Mutating a nanobody against ribonuclease VapC

Our target was ribonuclease VapC from Caldilineaceae: MGFLIDSAVLIAVERERISLDKITADLTDHPLAMSAITASELLHGVHRAKEAPIRHKRANFVDYLLGLFPVIPVDLEVARIHAVLWAGLAERGEQIGAHDLLIAATARSLNYGVVTFYVREFERIPNLTIYNPAAS

The starting nanobody, numbered sequentially along its chain, was: EVQLLESGGGLVQPGGSLRLSCAASGRTSRTVVMAWFRQAPGKERELVSEIVGGEKINYADSVKGRFTISRDNSKNTLYLQMNSLKPEDTAVYYCNALIKSRGRFTDYWGQGTLVTVSS

Folding the sequences together gives this model.
Amino acid sequence: MGFLIDSAVLIAVERERISLDKITADLTDHPLAMSAITASELLHGVHRAKEAPIRHKRANFVDYLLGLFPVIPVDLEVARIHAVLWAGLAERGEQIGAHDLLIAATARSLNYGVVTFYVREFERIPNLTIYNPAAS
Amino acid sequence: EVQLLESGGGLVQPGGSLRLSCAASGRTSRTVVMAWFRQAPGKERELVSEIVGGEKINYADSVKGRFTISRDNSKNTLYLQMNSLKPEDTAVYYCNALIKSRGRFTDYWGQGTLVTVSS
């Protein structure tokens, strides 16, 4: 089973608050990837950096991650899964952020788990494996 | 926008204790890291302790066993219990939060609270 790494975990790695090596060691033999939504969040952060040295450092790190991890697109299969998950949440009176739901649908399309700090949010998605690198 | 306000600093003798507080106001629902940093005169700001992802606690080697970081989510407040204080702990202590909001990651810093450990 593979895992999608969300942007909060990757930013914590960039800021040296958590070790990428530890995550890859804990998930040995598990493919790691990111969703296109996560890629968009990381790239958005580059474009929001107003100071050139910060922007360059962030861009370099994001470019490194984009070379290291496959980026999974949002295609029609993801959209079909997203619609089912969204309707189910609405029926249960539950909400999850729009980006998180797309990430979850992408993971479900691959039968992947998610690497995230936000266990409580992602637990609302049925049959989604969650790895919290802060819990180990 | 988030605002961080530190309190609890002061003058204490070696071996004494202090408890620092950092009250957070504003939108704090997606915290990536909450941390205490310190800056002694003539030195660079250094990490003292942090909570990553609301769960993983790290301490600088120089404070392990003496300092305890904790958070009260109901009060939206970060604490640093400082025991067995040494003159080397004298610094301005800063609260830091890295927060995700609408896909954007922002660092917030308090203004700092002075801790003086004097023999």

Every structure and binding outcome here was a computed prediction, and none was measured in the laboratory.

We began with Phe105Gln, in the binder's CDR3 loop, where the phenylalanine ring lay against the target's Ser7, Ala8 and Ile11. Carrying this mutation, the binder was predicted to attach far less firmly, and no reliable bound structure emerged. The loop, as it then stood, may have depended on that ring to seat itself. The starting design remained the template, the best design so far and the basis for the next round.

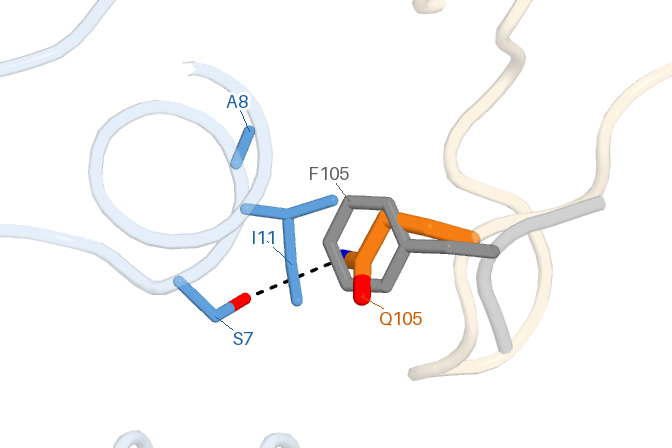
Phe105Gln beside target Ser7, Ala8 and Ile11, with the old side chain gray, the new one orange and the target's residues blue. The close-ups each come from a single predicted structure, whose polar contacts are dashed; some don't hold up in repeat predictions, and the text doesn't count them.

Round two tried Lys100Leu, also in CDR3, where the lysine formed a salt bridge with target Glu41. The computed verdict was strongly detrimental. The variant could not be placed with confidence, so we could only infer that a wholly nonpolar side chain was a poor neighbor for that acid. Lys100 stayed.

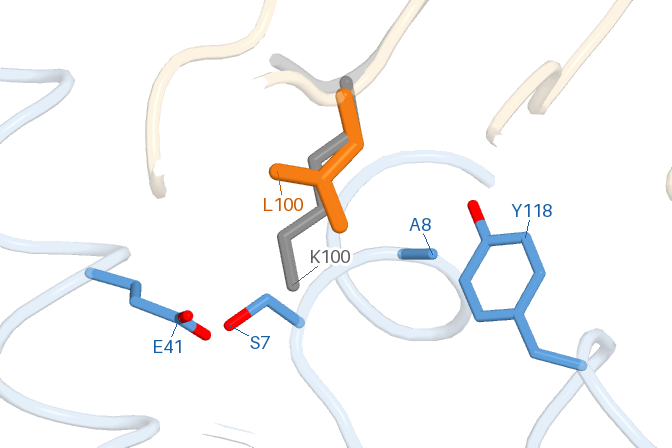
Lys100Leu with target Ser7, Ala8, Glu41 and Tyr118.

Round three paired Gly53Lys in CDR2 with Gly103Thr in CDR3. The first glycine grazed target Phe117 and Ala134, and the second grazed Glu41 and His44. Introducing both sharply lowered predicted binding and left the docking uncertain. Larger residues may have crowded the interface or strained the loops, but neither mutation could be blamed individually, and both were dropped.

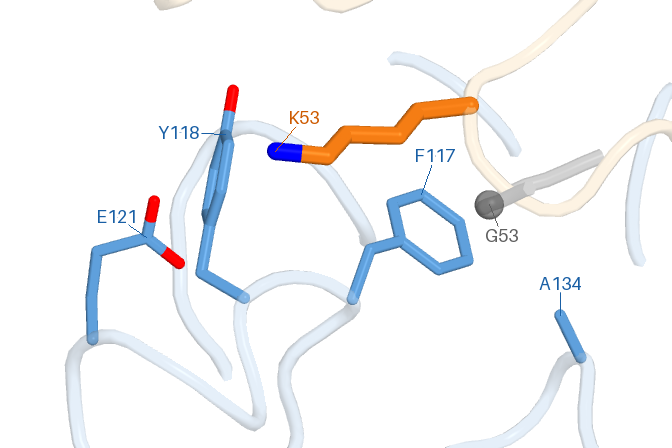
Gly53Lys with target Phe117, Tyr118, Glu121 and Ala134.

Round four brought Arg102Gly, at a CDR3 arginine that had no lasting contact with the target. With glycine there, the binder was expected to attach more firmly. Gly102 only brushed target His99, and binder Val32 came away from target Phe117, so the contacts did not explain the gain. Perhaps glycine let the loop turn more easily, or removed an unhelpful positive charge. This variant became the template.

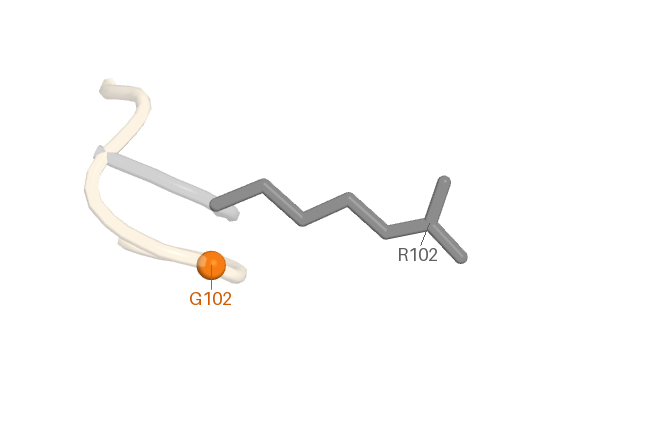
Arg102Gly, with no target residue near enough to be drawn.

Round five tried Phe105Gln on this new template, where the ring still rested on target Ser7, Ala8 and Ile11. The predicted verdict was beneficial. Gln105 lay against target Ile11 and Arg58 and hydrogen-bonded to Glu14 and Arg15, while binder Val32 reached target Ala12 and binder Lys100 bonded to target Ser7.

An amide could both donate and accept hydrogen bonds, which plausibly suited the charged rim of this nonpolar patch. Only Arg102Gly separated this variant from the one in round one, so the value of glutamine depended on its neighbor, perhaps through a more flexible loop. Gln105 joined the template.

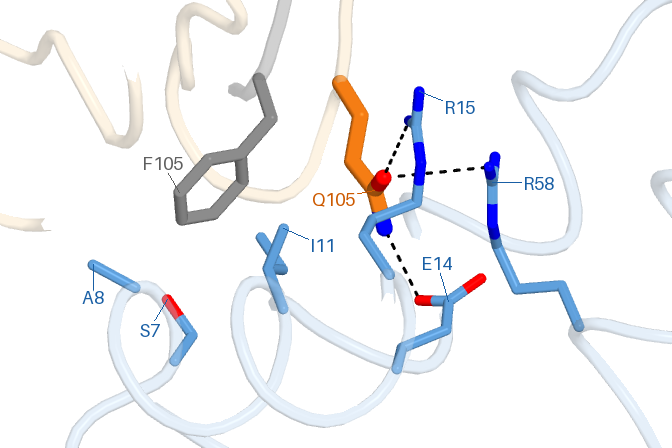
Phe105Gln with target Ser7, Ala8, Ile11, Glu14, Arg15 and Arg58.

In round six, Gln105Asn shortened the side chain that touched target Ile11, Glu14, Arg15 and Arg58. Introducing it greatly lowered modelled binding. Asn105 kept only the contact with Ile11. The chemical group was the same, but with one carbon fewer it apparently could not reach its hydrogen-bonding partners. The template kept glutamine.

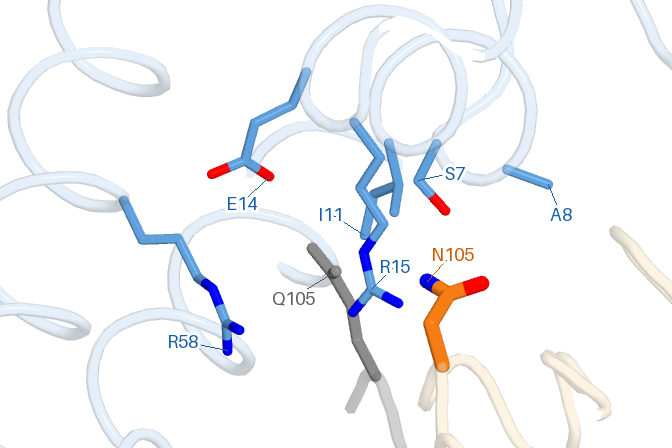
Gln105Asn with target Ile11, Glu14, Arg15 and Arg58.

Round seven tested Gly103Asn, at a glycine that lightly touched target Ile11, Glu41, His44 and Gly45. Carrying asparagine, the binder was predicted to hold far less firmly, with no dependable bound arrangement. The loop probably passed too close to the target's helices to accommodate a side chain, or needed a bend that glycine made easy. Gly103 stayed.

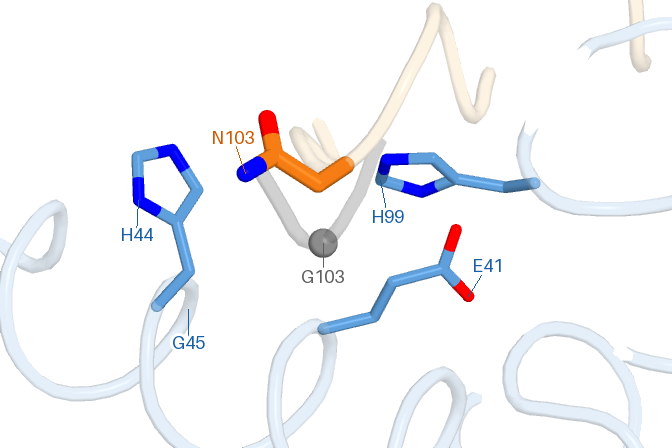
Gly103Asn, laid onto the template's pose, with target Glu41, His44, Gly45 and His99.

Round eight made Asn96Glu at the base of CDR3, where the asparagine just reached target Arg17. The computed effect was inconsequential. Glu96 formed salt bridges with target Arg15 and Arg17, but binder Leu98 lost its packing against Arg15, and binder Lys100 its packing against target Ser7 and Ile11. Those losses, along with the cost of stripping water from charges, may have cancelled the new attraction. The template was unchanged.

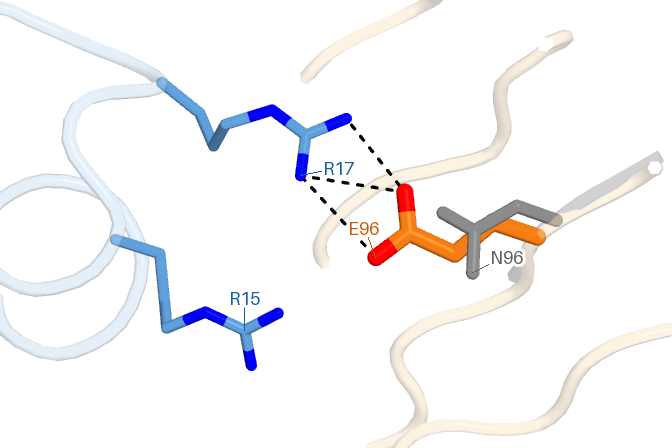
Asn96Glu with target Arg15 and Arg17.

Round nine combined Arg30Lys in CDR1 with Lys100His in CDR3. Arg30 had formed salt bridges with target Asp100 and Glu121 and leaned on Tyr118. Lys100 had touched target Ser7, Ala8 and Ile11 and paired with Glu41. Introducing the two mutations raised predicted binding.

Lys30 preserved the arginine's contacts, while His100 rested on Ala8 and Ile11 without the salt bridge or the hydrogen bond to Ser7. New backbone hydrogen bonds linked binder Thr31 to target Tyr118 and binder Gly102 to target His44. Both loops may have settled better, with histidine offering a compact yet polar ring, although the credit could not be divided between the mutations. Both entered the template.

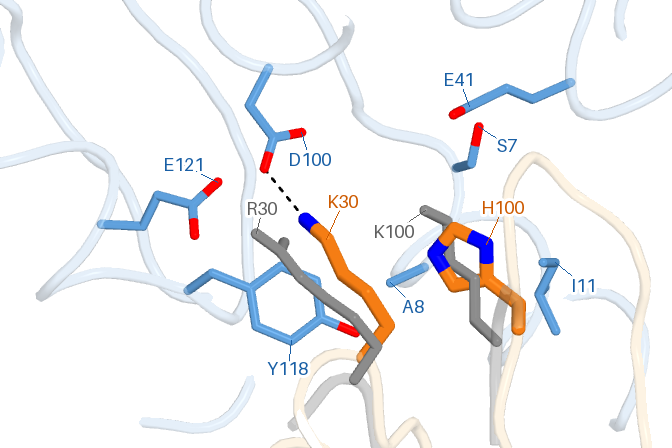
Arg30Lys and Lys100His with target Ser7, Ala8, Ile11, Glu41, Asp100, Tyr118 and Glu121.

Round ten turned to Glu55Asp in CDR2, where the glutamate lay against target Ala134. With this mutation, the binder was expected to attach about as firmly as before. Asp55 kept that contact and added a hydrogen bond to target Asn132, which may have been worth little on a loop where water could compete. The template retained Glu55.

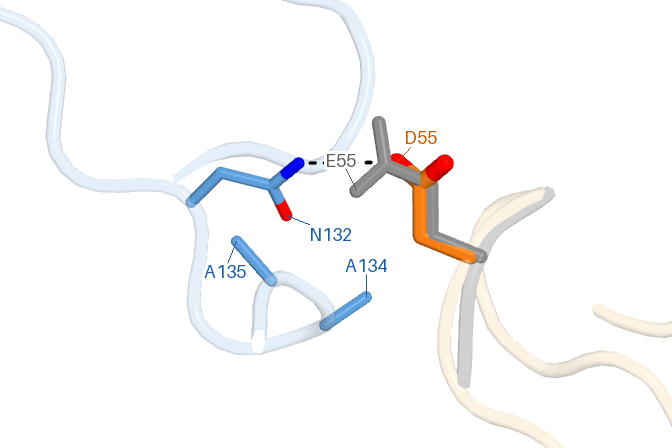
Glu55Asp with target Asn132, Ala134 and Ala135.

Round eleven tried Gly103Pro, at the glycine skimming target Ile11, Glu41, His44 and Gly45. The predicted verdict was heavily detrimental. Pro103 only grazed target Arg48, and the backbone hydrogen bonds from binder Thr31 and Gly102 disappeared, despite some new contacts elsewhere. Together with the asparagine result, this suggested that the loop needed glycine's small size or backbone freedom. Proline was not kept.

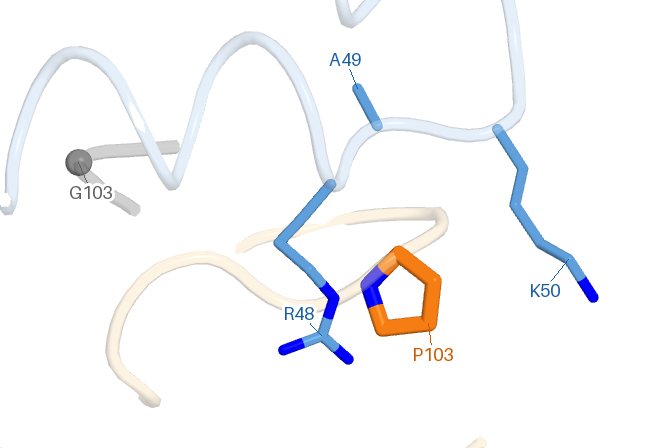
Gly103Pro, with the old binder laid onto the new pose, beside target Arg48, Ala49 and Lys50.

Round twelve paired Ala35Glu in CDR1 with Glu55Asn in CDR2. The alanine had made glancing contact with target Arg17, and the glutamate had rested on target Ala134. Introducing the pair lowered computed binding by a wide margin. Glu35 gained a salt bridge to Arg17 and Asn55 still touched Ala134, but binder Thr31 lost its bond to target Tyr118 and binder His100 left target Ala8. Fitting glutamate into an alanine's space may have shifted the binder, though neither mutation was tested alone. Both were discarded.

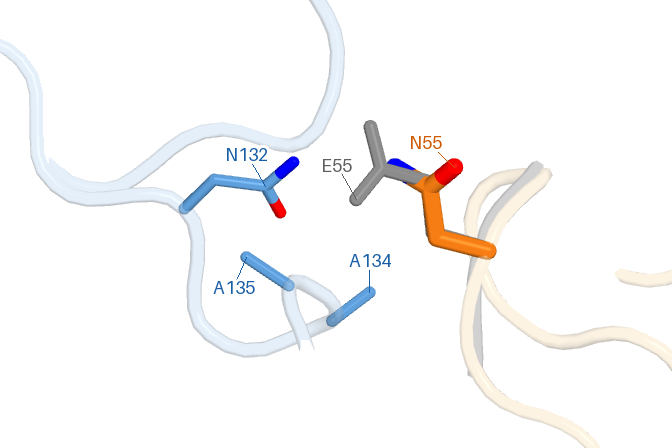
Glu55Asn with target Asn132, Ala134 and Ala135.

Round thirteen made Thr31Ser and Gly53Ser. Thr31 had a backbone hydrogen bond to target Tyr118, while Gly53 brushed target Phe117 and Ala134. Carrying both serines, the binder was predicted to attach much less firmly, and its position on the target was unresolved. As in round three, replacing Gly53 was a plausible cause, but so was losing the threonine's methyl group. The template stood.

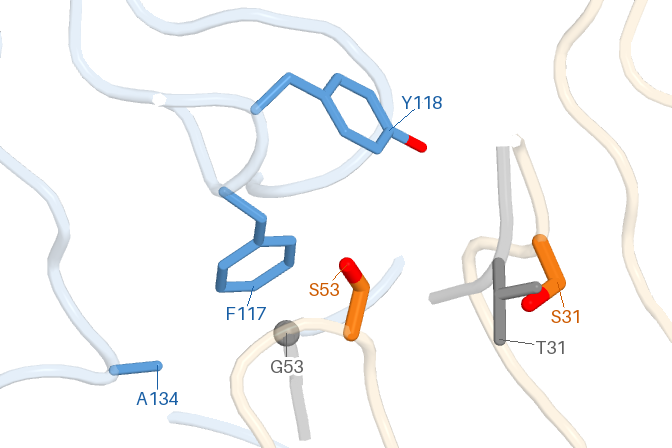
Thr31Ser and Gly53Ser with target Phe117, Tyr118 and Ala134.

Round fourteen tested Leu98Val in CDR3, where the leucine lay along target Arg15. The modelled verdict was strongly detrimental. Valine still touched Arg15, but the contacts from binder Thr31 to target Tyr118 and from binder His100 to target Ala8 were lost. A shorter side chain, branched next to the backbone, may have altered how the surrounding loops sat. Leu98 was retained.

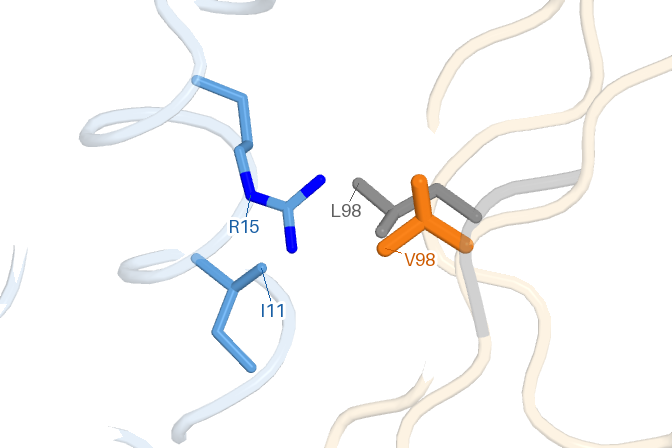
Leu98Val with target Ile11 and Arg15.

Round fifteen brought Val33Asp in CDR1, at a valine nestled against target Arg17. Introducing aspartate steeply lowered predicted binding, and no trustworthy complex resulted. An acid beside an arginine might have seemed attractive, but the valine probably supplied nonpolar packing that a partly buried charge could not replace. Val33 stayed.

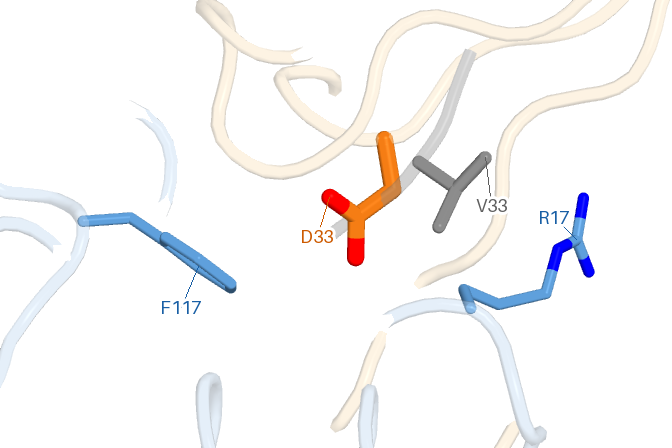
Val33Asp, laid onto the template's pose, with target Arg17 and Phe117.

Round sixteen combined Gly53Phe, at the glycine bordering target Phe117 and Ala134, with Asp107Thr, at a CDR3 aspartate salt-bridged to target Arg15. With these mutations, the binder was expected to hold far less firmly, and it found no convincing placement. The bulky ring, the missing charge or both could have been responsible. Neither mutation was carried forward.

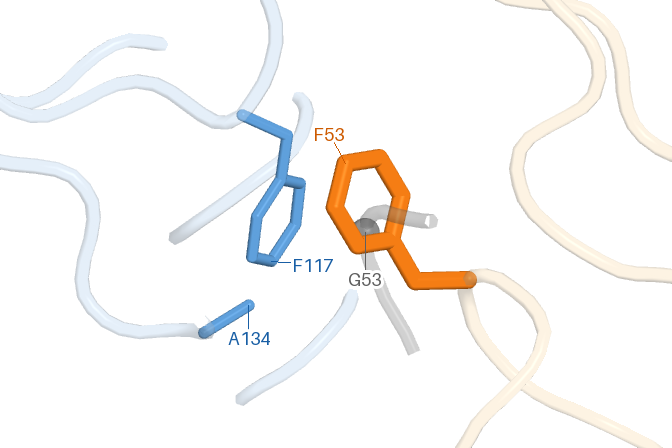
Gly53Phe with target Phe117 and Ala134.

Round seventeen made the reversal Gln105Phe. In this template, the glutamine packed against target Ile11 and Arg58 and hydrogen-bonded to Glu14, Arg15 and Arg58. The computed verdict was detrimental. The ring returned to target Ser7, Ala8 and Ile11, and binder His100 gained hydrogen bonds to target Glu41 and Tyr118. These apparently did not make up for losing the glutamine's polar network and binder Thr31's backbone bond. Gln105 stayed.

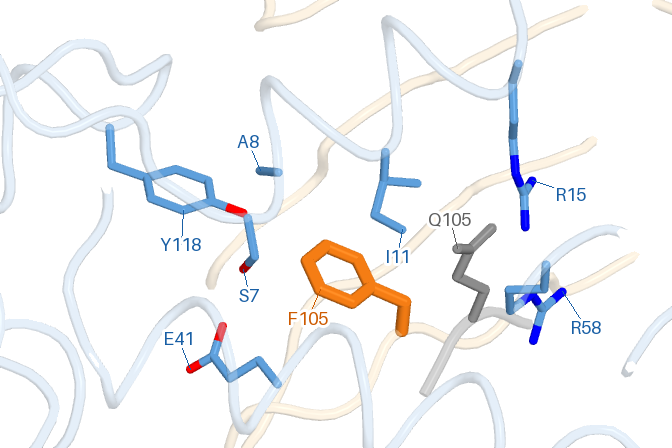
Gln105Phe with target Ser7, Ala8, Ile11, Arg15, Glu41, Arg58 and Tyr118.

The best design overall was therefore the template from round nine, carrying Arg30Lys, Lys100His, Arg102Gly and Phe105Gln. It was predicted to bind far better than the starting nanobody, with a confidently modelled interface.

Its sequence was: EVQLLESGGGLVQPGGSLRLSCAASGRTSKTVVMAWFRQAPGKERELVSEIVGGEKINYADSVKGRFTISRDNSKNTLYLQMNSLKPEDTAVYYCNALIHSGGRQTDYWGQGTLVTVSS

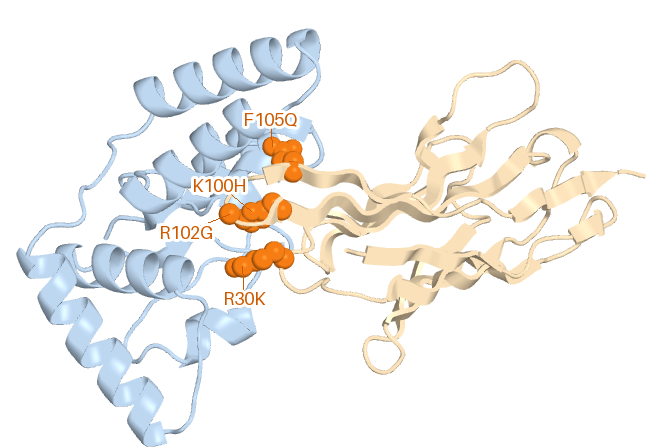
The whole final complex, with the target pale blue, the binder pale orange and the side chains that differ from the start as orange spheres.

So what did this target want from a binder? In CDR3, the predictions favored glycines at 102 and 103 and, once Gly102 was present, a glutamine at 105 long enough to reach target Glu14, Arg15 and Arg58. They favored histidine at 100 against target Ala8 and Ile11, in combination with a positive lysine at 30 facing target Asp100 and Glu121. Binder Val32 covered the same nonpolar patch as the histidine, and backbone hydrogen bonds tied the loops to target Tyr118 and His44.

In the favored design, target Arg15 and Arg17 each received both nonpolar packing and an acid: binder Leu98 and Asp107 for the first, and binder Val33, Val52 and Glu50 for the second.

The predictions argued against shortening binder positions 98 or 105, placing leucine at 100 or aspartate at 33, and replacing Gly103. Replacing Gly53 also looked risky, although it was never tried alone. Extra salt bridges or hydrogen bonds from positions 96 and 55 brought no clear predicted gain, which suggested that the seating of the loops mattered more than any added polar contact.